Mutating a minibinder against a death-on-curing family toxin

Target, a type II toxin-antitoxin system death-on-curing family toxin from Gammaproteobacteria: MDELSVYYFDVSHAISLHDWIIQETGGLPGIYPDGKGKLESMLEHIKNDVYYPTFEEKLVHLIYSINKLHIFLDGNKRSSLVLANYLLELNGYDYCIKSFLLKWKISLFGLPKVK

Starting design, a 69-residue minibinder: RLSDEQLEALSERVAAAVFSPSGGARRGKPRKVDPSAKNPSDILSRESRDALLDFFDDLDAAGLSFDPF

Computed backbone of the complex, before any changes:
């Protein structure tokens, strides 16, 4: 069986999870008219193992692309981390979720205080 | 405010730190989600939802703005 296959999420789930995080944490709901197409194209692009040979590289590009492409009206950075966690979960990396978020927290809290 | 470039650089460092010890080995079972699911509770696990909300609450309490709203 394909134990190396990467599982990807549906664009509709990305939209639902964006709505969820906006509802929970505040901000403007909604996706730009071309946001669905941009998401679909990005998800197809990261499937290419020549450009993104490891899961880690696919995950990093996902986070970058959601923010760079301005998929949603608001909450693109929050959504990028929500969707990164979803991708981890879909692919059997749920054991990494707490460590992933902890390291994000350490890095972000360290920015203004690091000499 | 975190720029797009700062976000990318941080994500690279975080991913390297998380995956380096194990070499990116998949230890859990891939999760199957119904493509027609619409509710967040049917899409993202409770563990992930709780962890994400705690994370964003901690940023807000520390005065760190991840996105304006």
């Amino acid at each position: 069986m394909d134990e190396l296959s990467v599982y990807y999420f549906d664009v509709s789930h990305a939209i639902s999870l964006h709505d969820w995080i906006i509802q929970e944490t505040g901000g403007l709901p909604g996706i730009y008219p071309d946001g669905k197409g941009k998401l679909e194209s990005m998800l197809e692009h990261i499937k290419n193992d020549v450009y993104y040979p490891t899961f880690e590289e696919k995950l990093v590009h996902l986070i970058y692309s959601i923010n760079k492409l301005h998929i949603f009206l608001d909450g693109n950075k929050r959504s990028s981390l929500v969707l990164a966690n979803y991708l981890l979960e879909l692919n059997g990396y749920d054991y990494c979720i707490k460590s992933f978020l902890l390291k994000w927290k350490i890095s972000l809290f360290g920015l203004p205080k690091v000499k | 405010r975190l720029s797009d470039e700062q976000l990318e650089a941080l994500s690279e460092r975080v991913a390297a730190a998380v995956f380096s010890p194990s070499g990116g080995a998949r230890r859990g079972k891939p999760r199957k989600v119904d493509p027609s699911a619409k509710n967040p509770s049917d899409i993202l696990s409770r563990e992930s939802r709780d962890a994400l909300l705690d994370f964003f609450d901690d940023l807000d309490a520390a005065g760190l703005s991840f996105d304006p709203f």

The binder wraps around the target with two helices and a long connecting loop. Helix 1 lies against target V60, I63, Y64, F100 and W104. The loop passes target E89 to Y95, then H13 and W20. Helix 2 runs from target W20 to F109, and the tail ends beside target K77 and R78.

Every structure and outcome here is computed rather than measured. Each step makes one mutation in the parent, the best design so far.

The first step is D34S, in the long loop, where the aspartate's backbone hydrogen-bonds to target H13. Honestly, the mutant looks like a wash in the prediction. Serine keeps the bond, which needs no particular side chain.

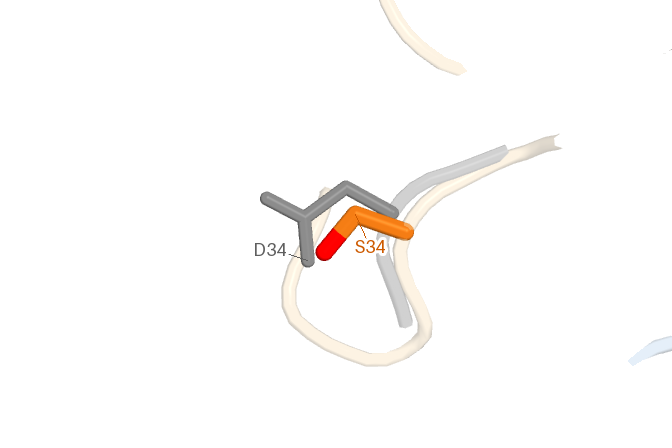
D34S, with no target residue close enough to draw; close-ups show the old side chain in gray, the new in orange and target residues in blue. In every panel, a dashed line is a polar contact in that particular model; the text counts only contacts that most of the models share.

K38R changes a loop lysine whose backbone bonds to target S16. Checked in silico, it makes no real difference. Arginine preserves both the positive charge and the backbone bond.

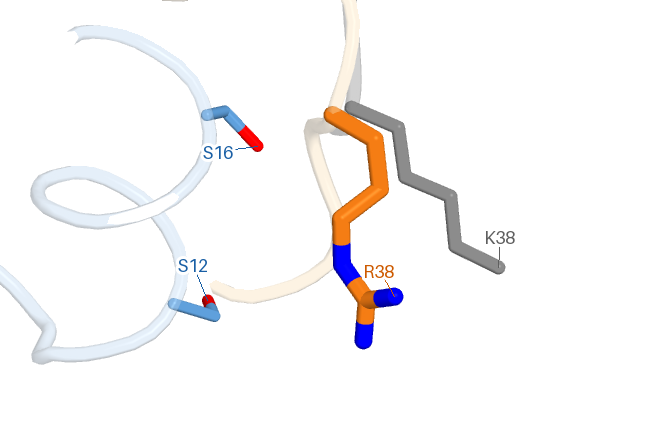
K38R with target S12 and S16.

S22Y sits at the end of helix 1, where the serine only grazes target Y95. The variant is predicted to be just as able to bind. The new ring does rest against Y95, but the extra contact brings no evident benefit.

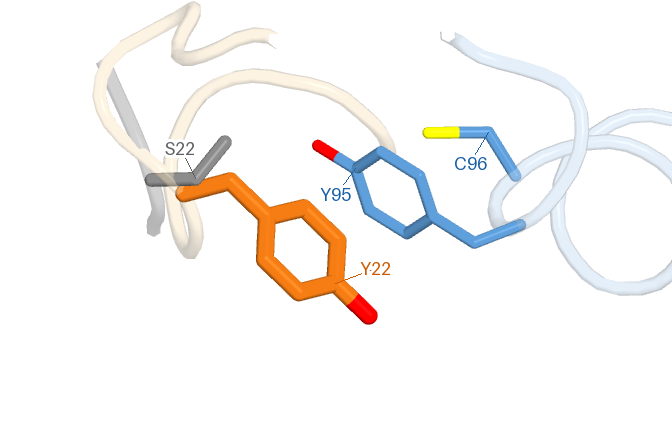
S22Y with target Y95 and C96.

D67Y replaces a tail aspartate that lies against target G75 and K77, bonds to the backbone of K77 and R78, and forms a salt bridge with R78. Set against the parent, it is modelled as an equivalent binder. Tyrosine gives all that up and just brushes target V114, while binder F69 settles against K77. That may compensate, or the polar network may simply be worth less than it looks.

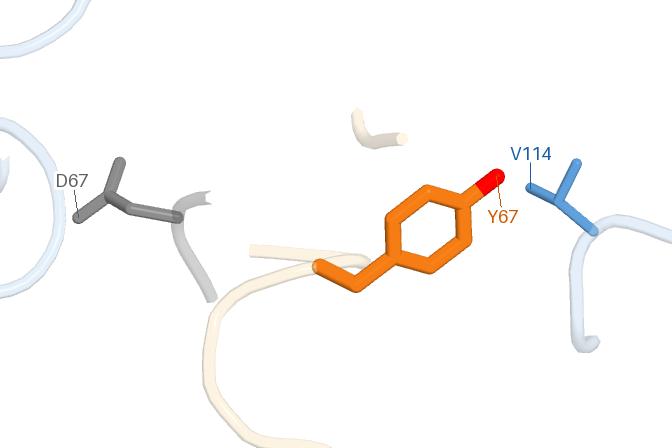
D67Y with target V114, the old binder laid onto the new pose.

S45V comes just before helix 2, where the serine hydrogen-bonds to target E89 through both backbone and side chain. The sequence containing it is predicted to bind more loosely, and is dropped. Valine keeps the backbone bond but puts methyl groups against the carboxylate. The likely cost is a charged group losing its hydroxyl partner, though binder L7 also slips off target I63 and W104.

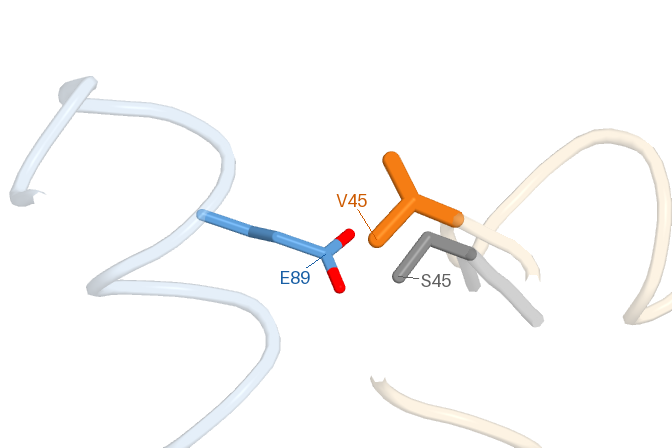
S45V with target E89.

Next door, L44M changes a leucine resting on target L17 and Y86. In the model, this one looks like a wash. Methionine keeps those neighbors and reaches target V82 and N85 too, so either hydrophobic side chain seems to serve.

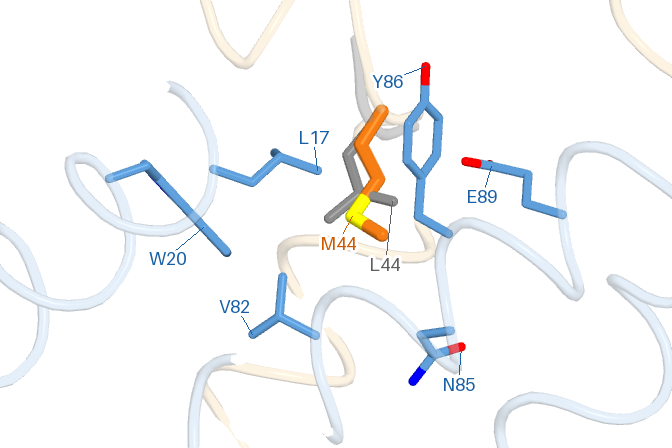
L44M with target L17, W20, V82, N85, Y86 and E89.

D58E lengthens a helix 2 aspartate that leans on target K105 and forms a salt bridge with it. Checked in silico, it comes out level with the parent. The close packing goes but the salt bridge stays, presumably because a flexible lysine can meet an acid of either length.

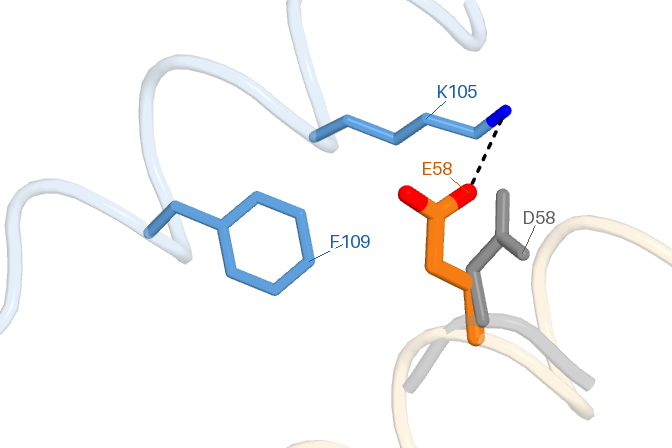
D58E with target K105 and F109.

F56M removes a helix 2 ring that sits against target I21, R78 and V82. The variant is expected to bind about as well as before. Methionine holds I21 and R78 and trades V82 for target T25, suggesting that hydrophobic bulk is enough without aromaticity.

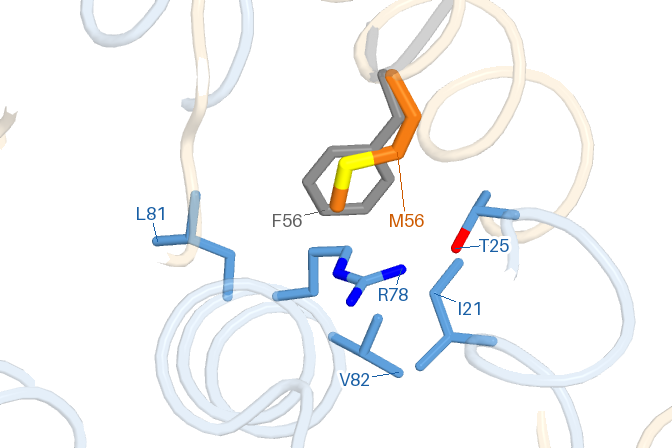
F56M with target I21, T25, R78, L81 and V82.

Farther along that helix, L59M changes a leucine lying on target L108 and F109. Against the parent, it is predicted to be an equivalent binder. Methionine covers the same patch and adds target K105, in effect swapping one greasy side chain for another.

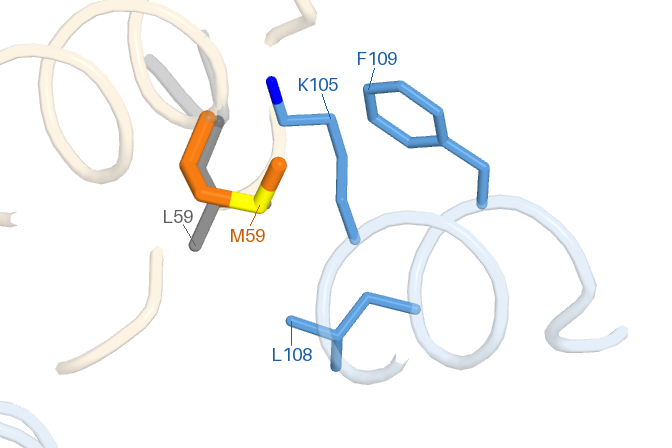
L59M with target K105, L108 and F109.

V14A trims a helix 1 valine nestled among target F100, K103 and W104. The computed tightness of binding is essentially unchanged. Alanine still touches the same residues, so the helix probably runs close enough for a methyl group to do the job.

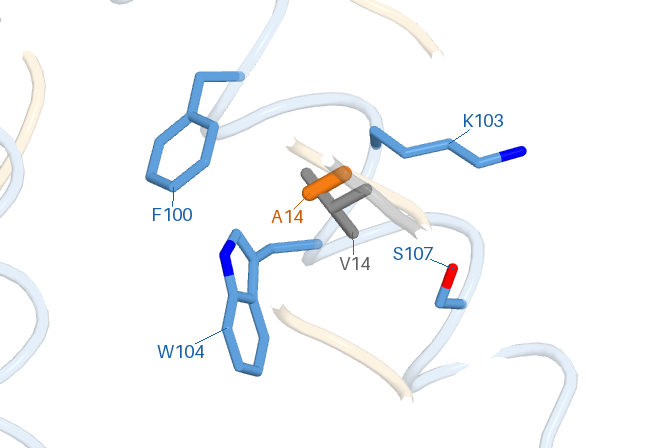
V14A with target F100, K103, W104 and S107.

E8Y replaces a helix 1 glutamate that lies against target Y64. Honestly, the mutant looks like an improvement in the prediction, and it becomes the parent. Tyrosine keeps Y64 and extends to target V60, which binder S11 now touches as well. An aromatic ring probably suits this largely nonpolar surface better than a carboxylate, which is costly to strip of water.

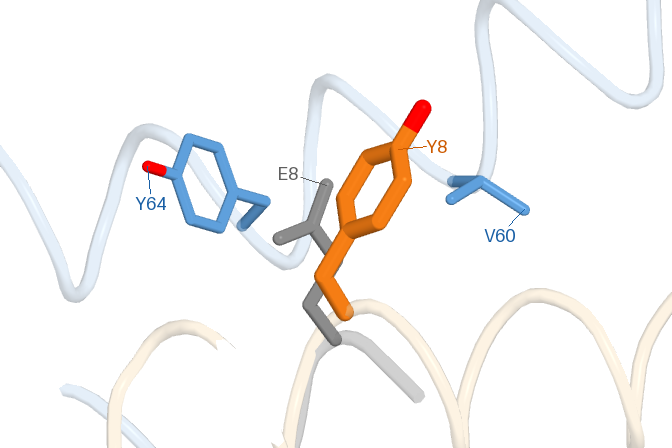
E8Y with target V60 and Y64.

On that E8Y background, L7E changes the adjacent leucine, which fits against target I63, N67 and W104. Checked in silico, it looks like a downgrade and is discarded. Glutamate abandons those residues for a salt bridge with target K77. The ion pair apparently cannot repay the lost hydrophobic packing.

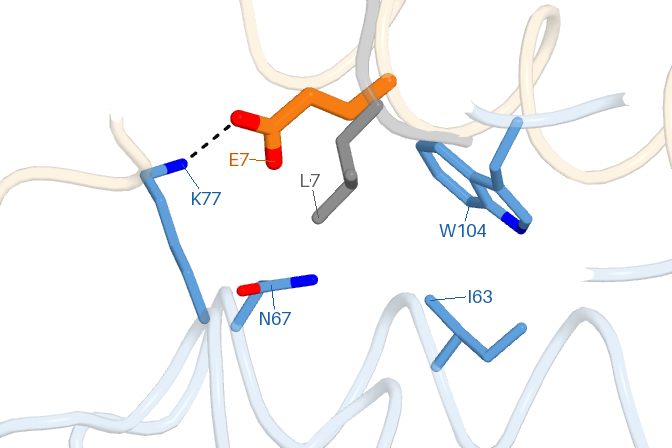
L7E with target I63, N67, K77 and W104.

R26M replaces a loop arginine that bonds to the backbone of target S5 and N91 and to the N91 side chain, while lying against N91 and Y93. The variant is predicted to be just as able to bind. Methionine makes only a backbone bond to target Y95, but binder R27 takes over the bonds to S5 and N91. The neighboring arginine probably masks the loss, so this is no evidence that the site can do without one.

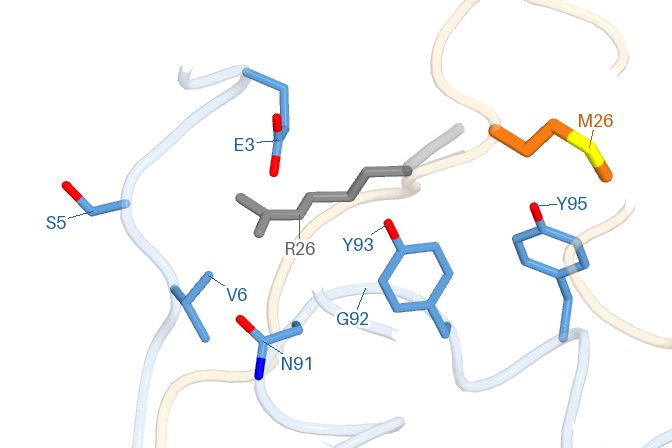
R26M with target S5, N91, G92, Y93 and Y95.

R31N changes another loop arginine, which lies along target E89, forms a salt bridge with it, and makes backbone bonds to E89 and L90. Set against the parent, it is modelled as a weaker binder and is not kept. Asparagine holds on to L90 but loses E89. Farther on, binder V33 leaves target Y86, and binder P35 and A37 lose their bonds to target H13. The long, charged side chain may help anchor this whole stretch.

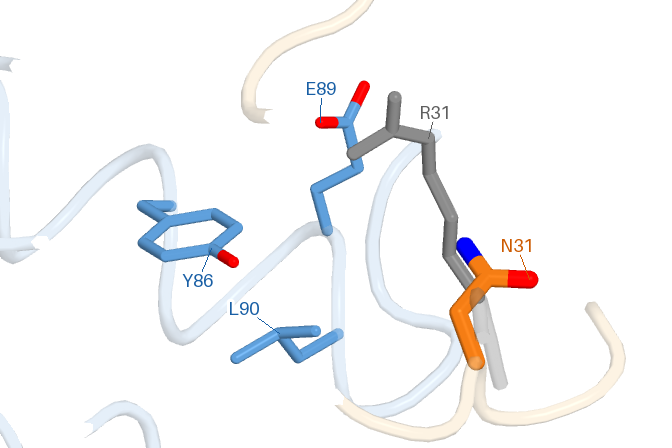
R31N with target Y86, E89 and L90.

D67N returns to the tail aspartate, which in this parent lies against target G75, K77 and R78, bonds to the backbone from N76 to R78, and pairs with the R78 charge. The sequence is predicted to bind with unchanged tightness. Asparagine is left with a glancing touch on K77. Together with D67Y, this suggests that the aspartate's elaborate network contributes little overall.

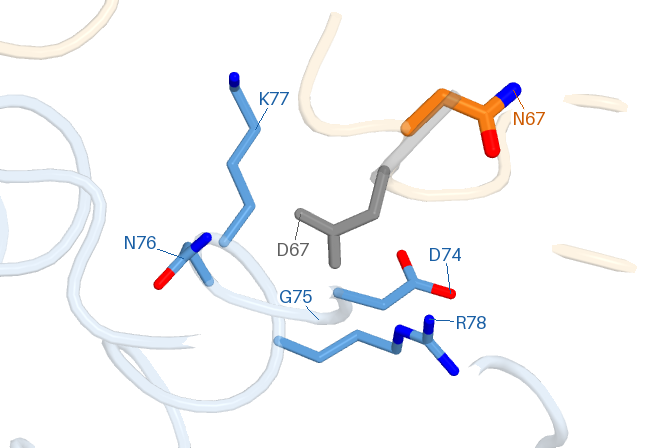
D67N with target G75, N76, K77 and R78.

L64V shortens a leucine just past helix 2 that rests on target L108 and F109. The prediction makes this one a wash. Valine keeps F109 and lets go of L108, perhaps affordable because binder L59 and F66 also cover that residue.

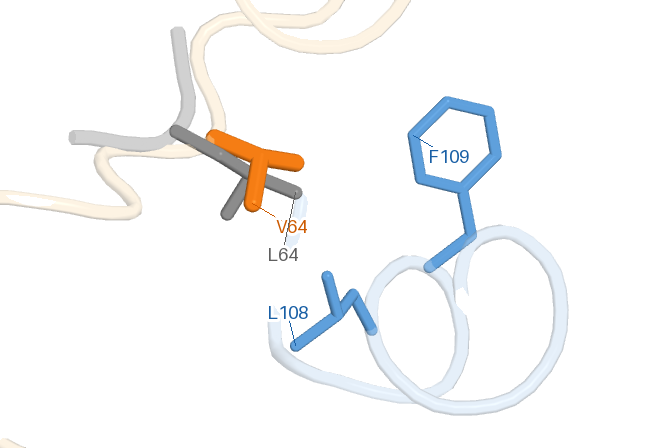
L64V with target L108 and F109.

L7A cuts back the helix 1 leucine that sits against target I63, N67 and W104. Checked in silico, it looks like a downgrade, so the leucine stays. Alanine makes no lasting contact with the target. Since it introduces no charge, lost packing is the simplest explanation for both this result and L7E.

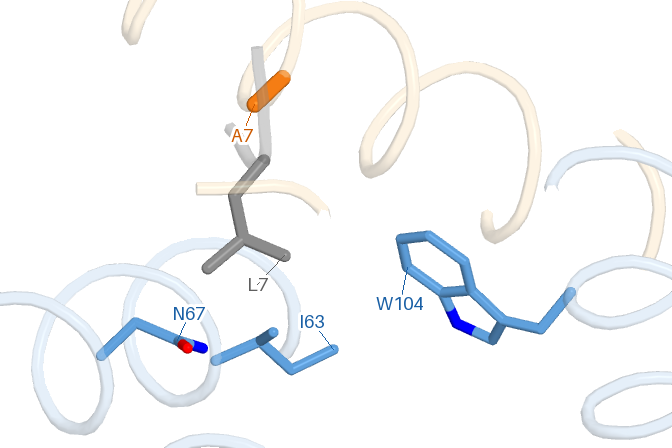
L7A with target I63, N67 and W104.

P40W replaces a loop proline lying against target W20. The variant is predicted to be less able to bind, and is set aside. Tryptophan still touches W20, but upstream binder V33 loses target Y86, and binder P35 and R31 lose backbone bonds to target H13 and E89, respectively. Proline's rigidity may shape the loop, or the large indole may push it out of place; this mutation cannot separate the two.

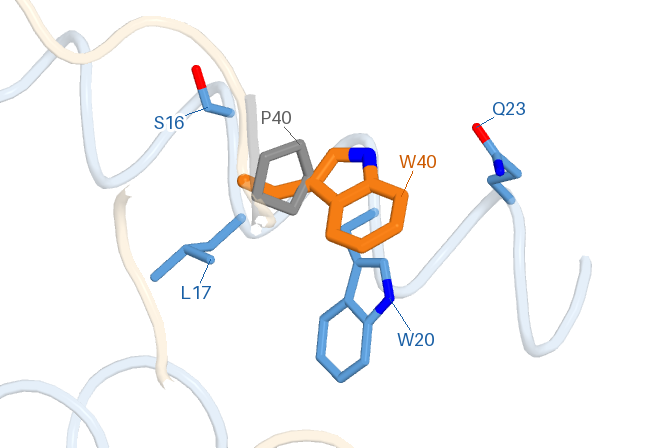
P40W with target S16, L17, W20 and Q23.

F66L changes a tail phenylalanine set among target K77, R78, L81 and L108. Against the parent, it is predicted to be a stronger binder, and it is carried forward. Leucine keeps K77, R78 and L108, no longer reaches L81, and gains nothing new. The contacts do not explain the improvement, though a smaller side chain may fit more comfortably.

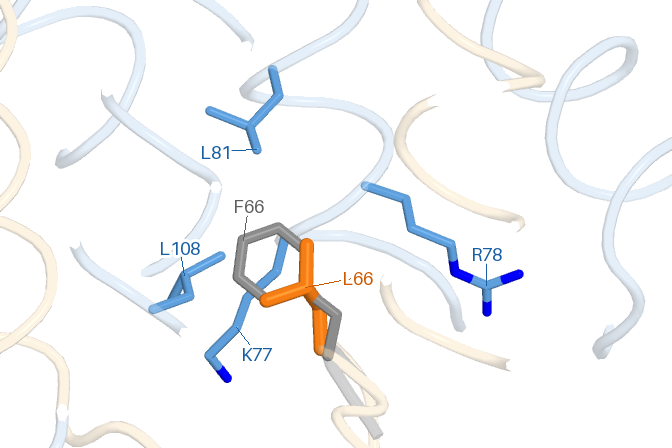
F66L with target K77, R78, L81 and L108.

The best design overall is E8Y+F66L. It is predicted to be far better than the start, and its interface is modelled with confidence.

Final sequence: RLSDEQLYALSERVAAAVFSPSGGARRGKPRKVDPSAKNPSDILSRESRDALLDFFDDLDAAGLSLDPF

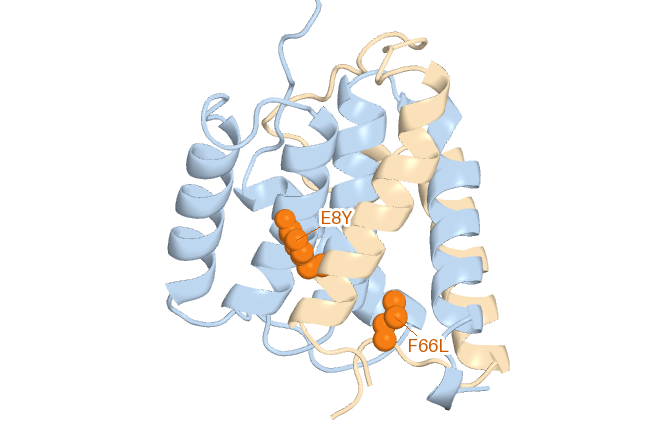
The final complex, with the target in pale blue, the binder in pale orange and the changed side chains, Y8 and L66, as orange spheres.

For this target, the predictions favor nonpolar packing along helix 1. Binder position 7 wants a sizeable hydrophobe such as leucine against target I63 and W104, and position 8 does better with tyrosine than glutamate over target V60 and Y64. In the tail, position 66 prefers leucine to phenylalanine beside target K77, R78 and L108.

In the long loop, the predictions favor polar partners for target E89, namely arginine at binder position 31 and serine at 45, along with proline at 40 against target W20. It also seems prudent to keep an arginine at 26 or 27 within reach of target N91.

Binder positions 14, 44, 56, 59 and 64 each accept the other hydrophobic residue tried, and 58 takes either acid. Positions 22, 34, 38 and 67 appear tolerant. Binder F19, L52 and F55 make broad hydrophobic contacts but remain untested. The changes to avoid, by these predictions, are shrinking or charging position 7, removing either of those side-chain interactions with target E89, and putting tryptophan in place of the proline at 40.